# Editing a nanobody against a ChsH2 OB-fold protein

The starting design was a 115-residue nanobody modelled against a ChsH2 C-terminal OB-fold domain-containing protein from Alphaproteobacteria. It lay across strands and loops of the target, using its framework as well as its three binding loops (CDRs).

Target sequence: MPTSPAPPIDSEIIVEIGGKIALAASREIASGRIVFPPKIAADARYEHVVLPSEGRLWSWTVQRFRPKSPPYAGSDTFEPYAVGYVELDGALILETRLTDVAFDALHLGMPMRLVPLSFELAGGERRTTFAFAPMEGSAT

Starting nanobody: QVQLQESGGGLVQAGGSLRLSCAASGSTVSDYYMTWYRQAPGKQREWVATMRTDGKIIYASSVEGRFTLSRDNAKNTVYLQMNSLKPEDTAVYYCNLQDPDASYWGQGTQVTVSS

Backbone model:
């Protein structure tokens, strides 16, 4: 009955490791600096890495109103959503959609985990992107 | 426990070939990024090649066309075939298995290319 997840919107960024979603990135070997999205260049000074899948909420904002700038290709029904910055220990602070959490339950330092987020393209094809959701026991 | 064991290193004349092996236990190599790195004394570690879980293989430009990364799933082993070796390829070569929560390393195998 269950089908395979929809393919990722960008297979250079969204990958599968150990059967779970992960995010690809690059790390400058000399400094340890993480670059996201990953570099395409075949430069031996950069290693290809995957980001940690868990982190802590560093900041967020909630988009409560329909964007004014056309074109808005979605439905006429606007749903508020949250965008956050999640600190991934030892890597970077990542801008990401937040999901599976009530807006008023968001708080600084909230433990977050990487999750797949399915969505539908204009032509009806489903694709997978990424979001972060509260770790079990941290959401209301 | 993930463990990686490299082998196949040695002394070879310039222009020669070696095949390095990285045998893994405790994880299935096809489920993870498998990477070779190398480090010469007194130099920064260099990335050599990565096999992604989707089967894409990426090489550093310095080895592309000379080195070939491959995998044998039945033996849970990745290989680095190194052809047209040059003295600058002299290094300890390390195998790496990466998942989001950890990075696992072998102890390395020495490759020495004499001029």
């Amino acid at each position: 009955m269950p089908t395979s997840p929809a393919p990722p919107i960008d297979s250079e960024i969204i990958v599968e490791i150990g059967g779970k979603i992960a995010l690809a990135a690059s790390r400058e070997i000399a400094s340890g600096r993480i670059v996201f999205p990953p570099k395409i260049a075949a430069d031996a000074r950069y290693e290809h890495v995957v980001l940690p899948s868990e982190g802590r909420l560093w900041s967020w904002t909630v988009q409560r109103f329909r964007p004014k700038s056309p074109p808005y290709a979605g439905s006429d029904t606007f749903e508020p959503y949250a965008v956050g910055y999640v600190e991934l220990d030892g890597a970077l602070i990542l801008e990401t959609r937040l999901t599976d959490v009530a807006f008023d339950a968001l708080h600084l330092g909230m433990p977050m985990r990487l999750v797949p987020l399915s969505f539908e393209l204009a032509g009806g094809e489903r694709r997978t992107t990424f979001a972060f959701a509260p770790m079990e026991g941290s959401a209301t | 426990q993930v463990q990686l064991q490299e082998s196949g290193g040695g002394l070879v004349q310039a222009g020669g070939s070696l095949r390095l092996s990285c045998a893994a236990s405790g994880s299935t190599v096809s489920d993870y990024y498998m990477t070779w790195y190398r480090q010469a004394p007194g130099k920064q570690r260099e990335w050599v090649a990565t096999m992604r879980t989707d089967g894409k293989i990426i090489y550093a430009s310095s080895v592309e066309g000379r080195f070939t990364l491959s995998r044998d799933n039945a033996k849970n082993t990745v290989y680095l075939q190194m052809n047209s070796l040059k003295p600058e390829d002299t290094a300890v070569y390390y195998c790496n298995l990466q998942d989001p929560d950890a990075s696992y390393w072998g102890q390395g195998t020495q490759v020495t290319v004499s001029s």

All structures and binding effects were computed, not measured. Residues are numbered sequentially along each chain, without an antibody numbering scheme.

Binder Tyr33 and Pro100 covered a hydrophobic patch around target Ile17 and Val50, while binder Thr53 and Gln98 hydrogen-bonded to the backbone of target strands. In CDR2, Arg52 and Lys56 formed salt bridges with target Glu12. In the framework, Tyr37 and Arg45 engaged target Glu47, and Trp47 lay along the target's Ala42–Ala44 loop. Each round was compared with the reference, the best design up to that point.

## Round 1: Thr50→Ala, Tyr59→His and Gln98→Glu

Together, these edits produced a large predicted loss, and the nanobody could not be placed reliably. In CDR2, Thr50 and Tyr59 had only grazed the target, but Gln98 in CDR3 had hydrogen-bonded to the backbone of target His48 and Val50. Glutamate lacks glutamine's amide donor and adds a charge, which makes that edit a plausible cause, although it was not tested alone.

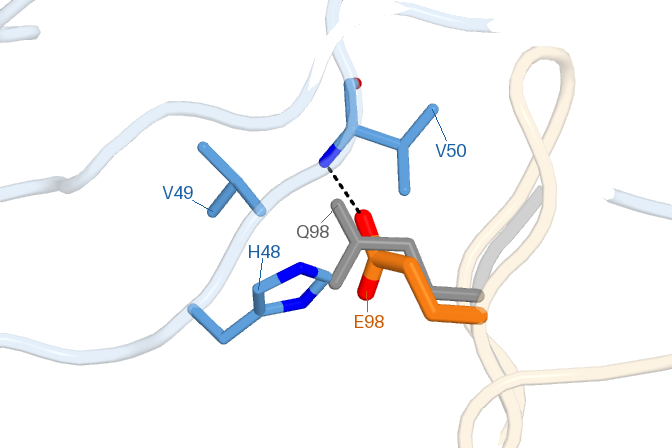
Gln98→Glu, with the old side chain in gray, the new one in orange, and target His48, Val49 and Val50 in blue. The close-ups each come from a single predicted structure, whose polar contacts are dashed; a bond that most other predictions lack is treated as absent in the text.

## Round 2: Tyr33→Ile

With Tyr33→Ile in CDR1, the modelled interface deteriorated. Tyrosine had rested against target Val15, Ile17 and Val50; isoleucine gave up Val15 and reached His48. Binder Trp47 and Ile58 lost contact with that histidine as binder Thr50 gained it. The shorter, β-branched side chain may have fitted the patch less well, and the starting design remained the reference.

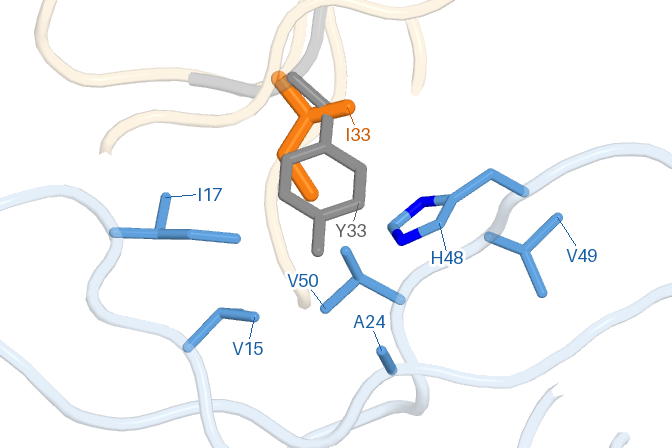
Tyr33→Ile beside target Val15, Ile17, His48 and Val50.

## Round 3: Tyr33→Trp

Tyr33→Trp gave a predicted gain. Tryptophan retained the contacts with target Val15, Ile17 and Val50 and added Ala24, His48 and Val49. Its broader ring system probably covered this largely nonpolar surface more completely. The variant became the reference.

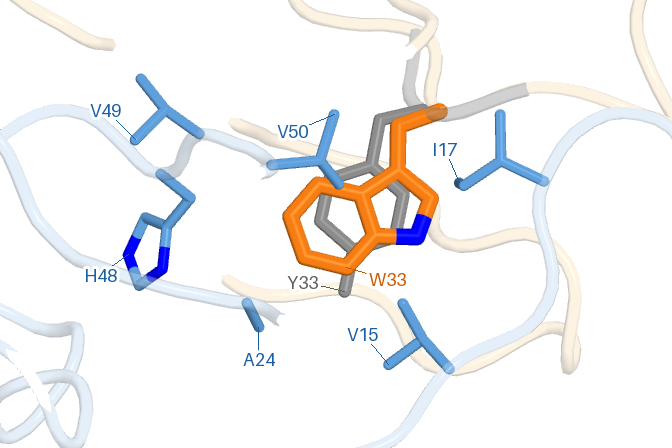
Tyr33→Trp with target Val15, Ile17, Ala24 and His48–Val50.

## Round 4: Lys56→Arg

The CDR2 edit Lys56→Arg was expected to hurt binding and was not kept. Arginine preserved the salt bridge to target Glu12 and added a hydrogen bond to Ser11. Farther away, however, binder Trp47, Ala60 and Ser61 lost contacts with the target's Ala42–Ala44 loop. Accommodating the larger charged group may have shifted the framework in this design.

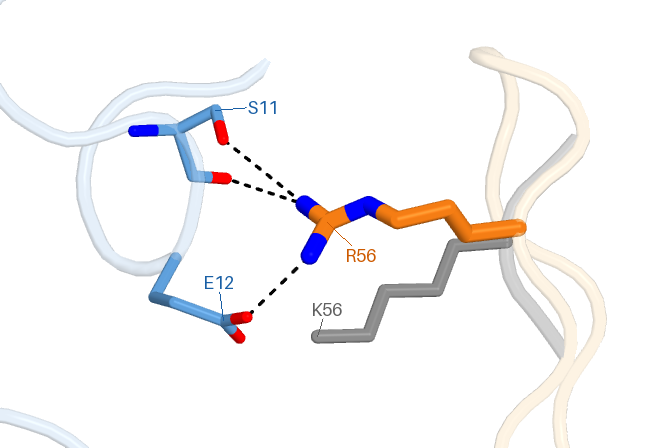
Lys56→Arg near target Ser11 and Glu12.

## Round 5: Tyr32→Asp, Thr53→Tyr and Pro100→Arg

With one edit in each CDR, the modelled interface deteriorated sharply. Asp32 lost most of tyrosine's contact with target Ile17 and Gly18, and Tyr53 leaned on target Glu16 without threonine's hydrogen bond to its backbone. Arg100 hydrogen-bonded to target Ser53, but gave up proline's contacts with Val50 and Pro52 and brought a positive charge near Lys20. Any of these changes could have contributed, and none was retained.

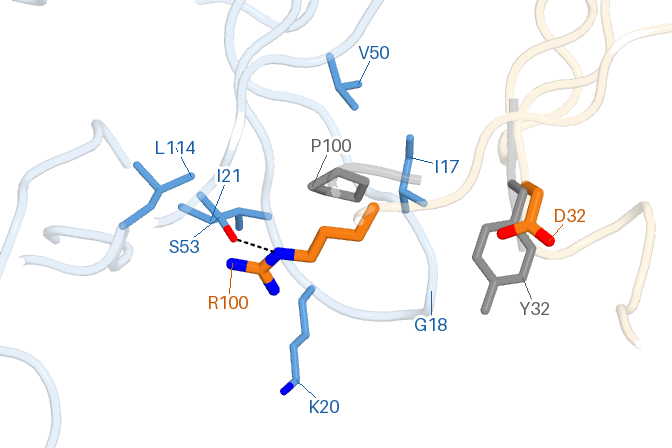
Pro100→Arg and Tyr32→Asp with target Ile17, Gly18, Lys20, Val50 and Ser53.

## Round 6: Tyr59→Trp

Tyr59→Trp in CDR2 resulted in a predicted loss and was set aside. Both side chains only brushed target Ala42, while elsewhere binder Arg45 lost its contact with target Ile29. The contacts at the edited position did not explain the result.

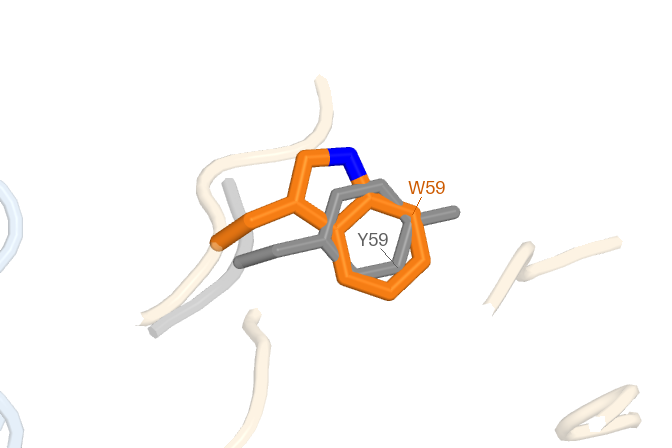
Tyr59→Trp, with no target residue close enough to be drawn.

## Round 7: Asp99→Ser

Asp99→Ser in CDR3 left predicted binding essentially unchanged. Aspartate and serine each made only marginal contact with target Ile17 and Val50, suggesting that the charge here mattered little. The reference kept Asp99.

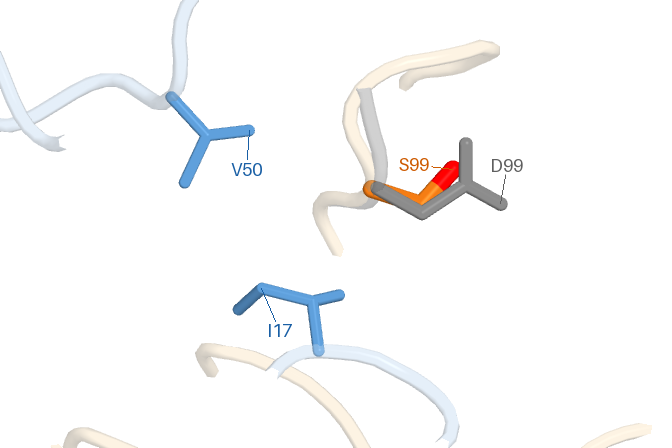
Asp99→Ser near target Ile17 and Val50.

## Round 8: Thr53→Leu

On its own, Thr53→Leu caused a large predicted loss and left no dependable model of the complex. Threonine had hydrogen-bonded from CDR2 to the backbone of target Glu16. Leucine is bulkier and has no hydroxyl, so it probably removed that bond and may also have crowded the strand. Thr53 stayed.

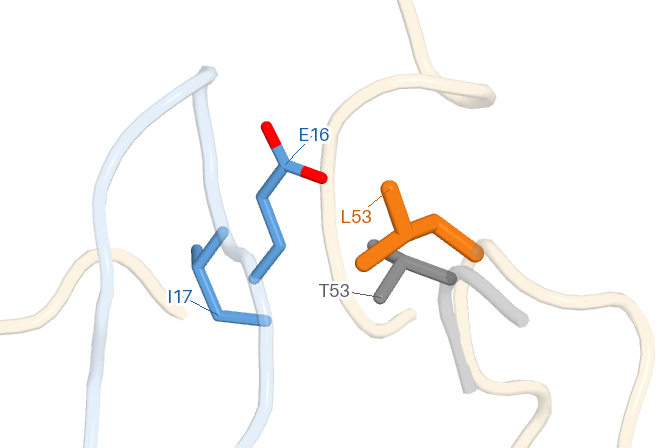
Thr53→Leu beside target Glu16 and Ile17.

## Round 9: Trp33→Val, Thr53→Asn and Tyr59→Ala

This combination was expected to hurt binding severely and was discarded. The nanobody's position became uncertain, so its new contacts could not be assigned. Valine offers far less surface to the hydrophobic patch than tryptophan, and asparagine, though polar, may not reproduce threonine's bond to target Glu16. Their effects could not be separated from each other or from that of Ala59.

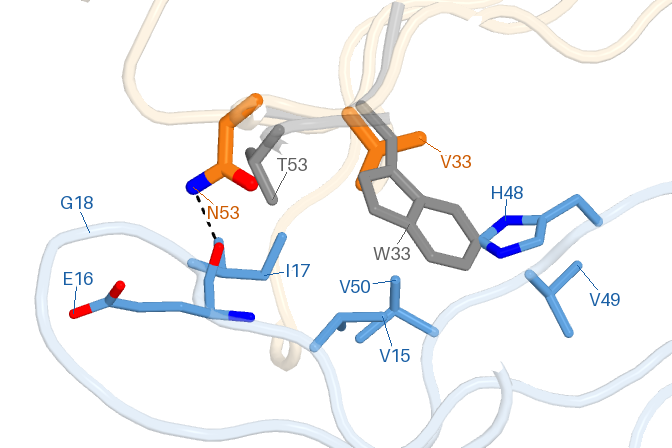
Trp33→Val and Thr53→Asn with target Val15–Gly18 and His48–Val50.

## Round 10: Tyr59→Asp

After Tyr59→Asp, the modelled interface deteriorated, so tyrosine was kept. Aspartate, like tyrosine, scarcely reached target Ala42. Binder Arg45 again lost target Ile29, and binder Trp47 lost its contact with target Asp43 and its backbone hydrogen bond with Ala44. Since both a larger aromatic and a small acidic residue fared worse, Tyr59 may have helped position the framework indirectly.

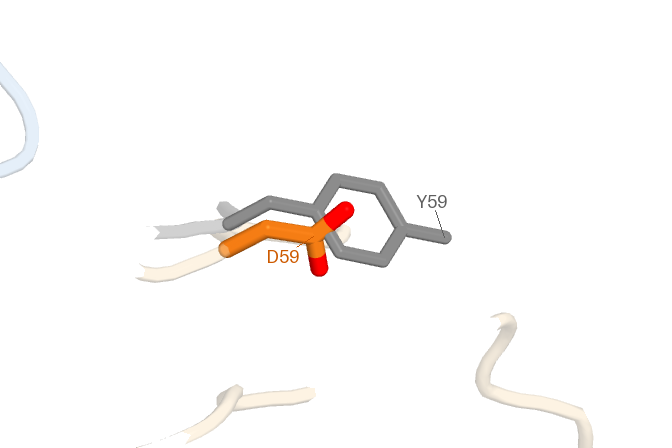
Tyr59→Asp, with no target residue near enough to appear.

## Round 11: Trp33→Arg, Arg52→Tyr and Asp101→Pro

These edits led to a large predicted loss, with no trustworthy binding orientation, and were dropped. Arg33 put a charge where tryptophan had covered nonpolar residues, and Tyr52 could not form arginine's salt bridge to target Glu12. Asp101 had hardly met target Ser53, but proline could have altered the shape of CDR3. The responsible edit remained unclear.

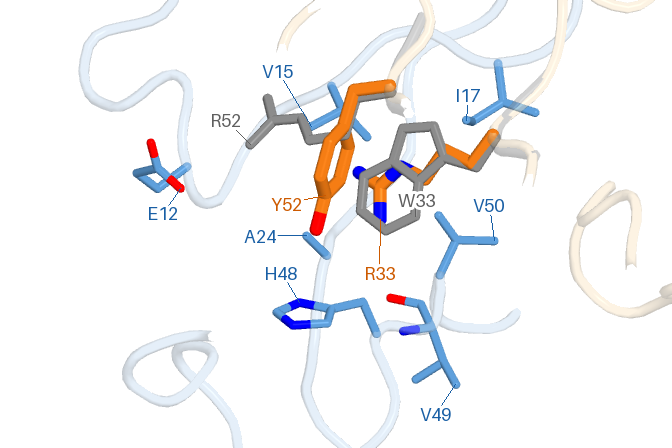
Trp33→Arg and Arg52→Tyr, laid onto the earlier design's pose, with target Glu12, Val15, Ile17 and His48–Val50.

## Round 12: Ile58→Tyr

With Ile58→Tyr in CDR2, the modelled interface improved. Tyrosine kept isoleucine's contact with target His48 and also lay against target Glu12, forming a hydrogen bond to it. Nearby, binder Thr50 settled against His48, and binder Arg52 exchanged its hydrogen bond to the target's Ser11 backbone for bonds to the Glu12 backbone and His48. A ring tipped with a hydroxyl appeared to suit this partly polar site. The new reference carried Trp33 and Tyr58.

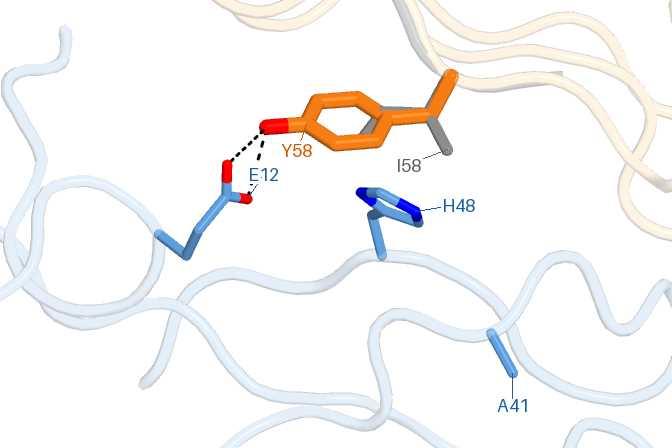
Ile58→Tyr with target Glu12, Ala41 and His48.

## Round 13: Arg52→Tyr

Tested alone, Arg52→Tyr made no appreciable difference to predicted binding. Tyrosine gave up arginine's bonds to target Glu12, but still hydrogen-bonded to His48 and rested against it and Val15. Binder Lys56 and Tyr58 also lost their bonds to Glu12. The added packing seemed to offset the lost polar interactions, and the reference kept Arg52.

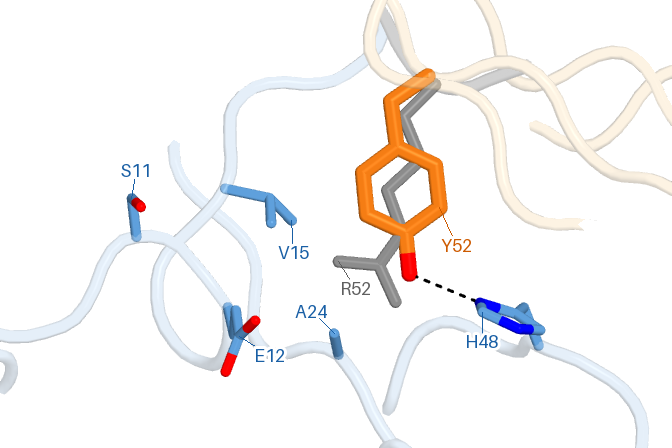
Arg52→Tyr with target Ser11, Glu12, Val15, Ala24 and His48.

## Round 14: Asp31→Ala, Trp33→Leu and Thr50→Ile

This set brought a steep predicted loss, and the complex could not be modelled with confidence. Asp31 had bonded to target Gly18 through its backbone, which alanine could in principle also do. Leu33 offered less surface to the hydrophobic patch, while Ile50 added bulk where threonine had met target His48. This round alone could not apportion the loss, and the reference stood.

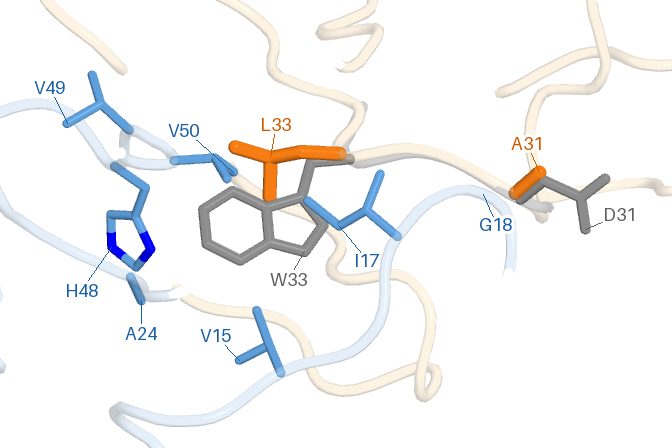
Trp33→Leu and Asp31→Ala, laid onto the earlier design's pose, with target Val15, Ile17, Gly18 and His48–Val50.

## Round 15: Trp33→Leu

By itself, Trp33→Leu was predicted to be roughly neutral, and Trp33 was retained. Leucine reached only target His48 and Val49, but binder Arg52 gained contact with target Val15, and binder Thr53 shifted its packing from target Ile17 to Glu16. These adjustments may have compensated for the smaller side chain. The loss in round 14 therefore probably involved Ala31, Ile50 or an interaction among the edits.

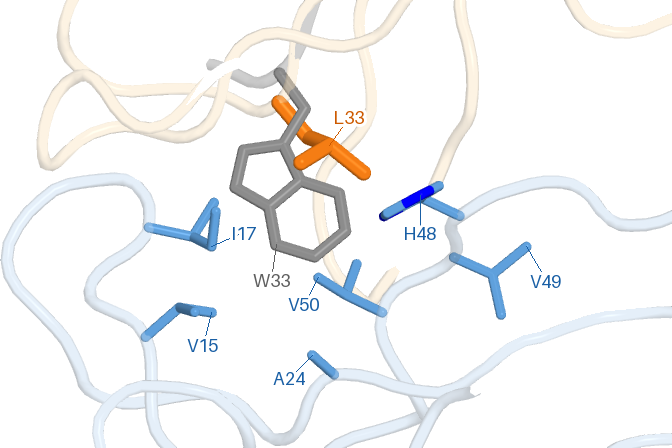
Trp33→Leu with target Val15, Ile17, Ala24 and His48–Val50.

## Round 16: Met34→Val, Arg52→Tyr and Lys56→Arg

Made together, these edits were expected to help binding and were carried forward. Position 34 in CDR1 had no persistent target contact before or after. Tyr52 again lay against target Val15 and His48, hydrogen-bonding to the latter, and Arg56 bonded to the backbone of target Ser11. The salt bridges to target Glu12 disappeared, as did the contacts of binder Asp31 and Tyr32 with the target's Ile17–Gly18 segment.

The contacts did not readily explain the gain. Tyr52 alone had been neutral and Arg56 unfavorable in an earlier reference, so the edits may have depended on their neighbors, or Val34 may have reshaped CDR1 from within.

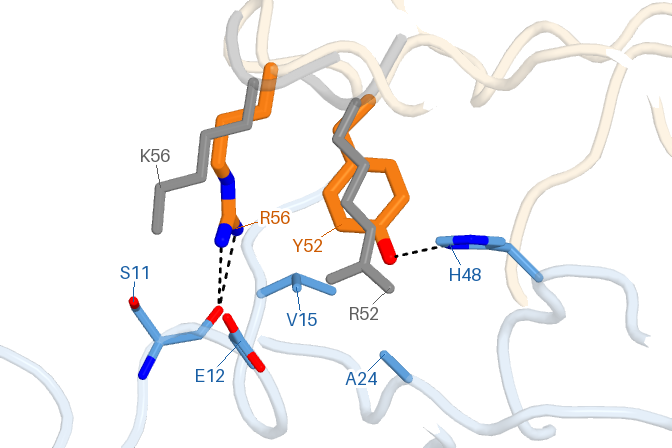
Arg52→Tyr and Lys56→Arg with target Ser11, Glu12, Val15, Ala24 and His48.

## The final design

The best design combined Tyr33→Trp, Met34→Val, Arg52→Tyr, Lys56→Arg and Ile58→Tyr. It showed a large predicted gain over the start, and its interface was modelled with confidence.

Final nanobody: QVQLQESGGGLVQAGGSLRLSCAASGSTVSDYWVTWYRQAPGKQREWVATMYTDGRIYYASSVEGRFTLSRDNAKNTVYLQMNSLKPEDTAVYYCNLQDPDASYWGQGTQVTVSS

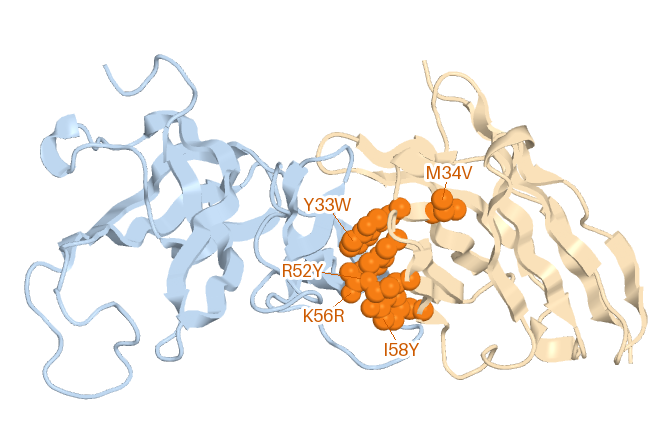
The final complex, with the target in pale blue, the binder in pale orange and the side chains that differ from the start as orange spheres.

## What the predictions favored

The predictions favored a hydrophobic residue at binder position 33, facing the target patch around Val15, Ile17, Val49 and Val50. Tryptophan covered it most fully, although leucine did about as well in the Tyr58 background and isoleucine fell short of tyrosine, so shape and context seemed to matter alongside size. Beside target His48, tyrosine was preferred to isoleucine at binder position 58, while position 52 accepted arginine or tyrosine. Salt bridges to target Glu12 were dispensable, and binder Arg56 was favorable only as part of a set with Val34 and Tyr52.

Binder Thr53 and Gln98 supplied polar groups for the target's strand backbones, and Pro100 added nonpolar contact. In the framework, Tyr37 and the positively charged Arg45 held target Glu47, and aromatic Trp47 covered the Ala42–Ala44 loop, though these framework residues were never varied.

The predictions argued most directly against leucine in place of binder Thr53, and against replacing Tyr59 with tryptophan or aspartate despite its minimal contact. Introducing a charge at binder position 32, 33, 98 or 100 also looked risky, but that evidence came only from combined edits.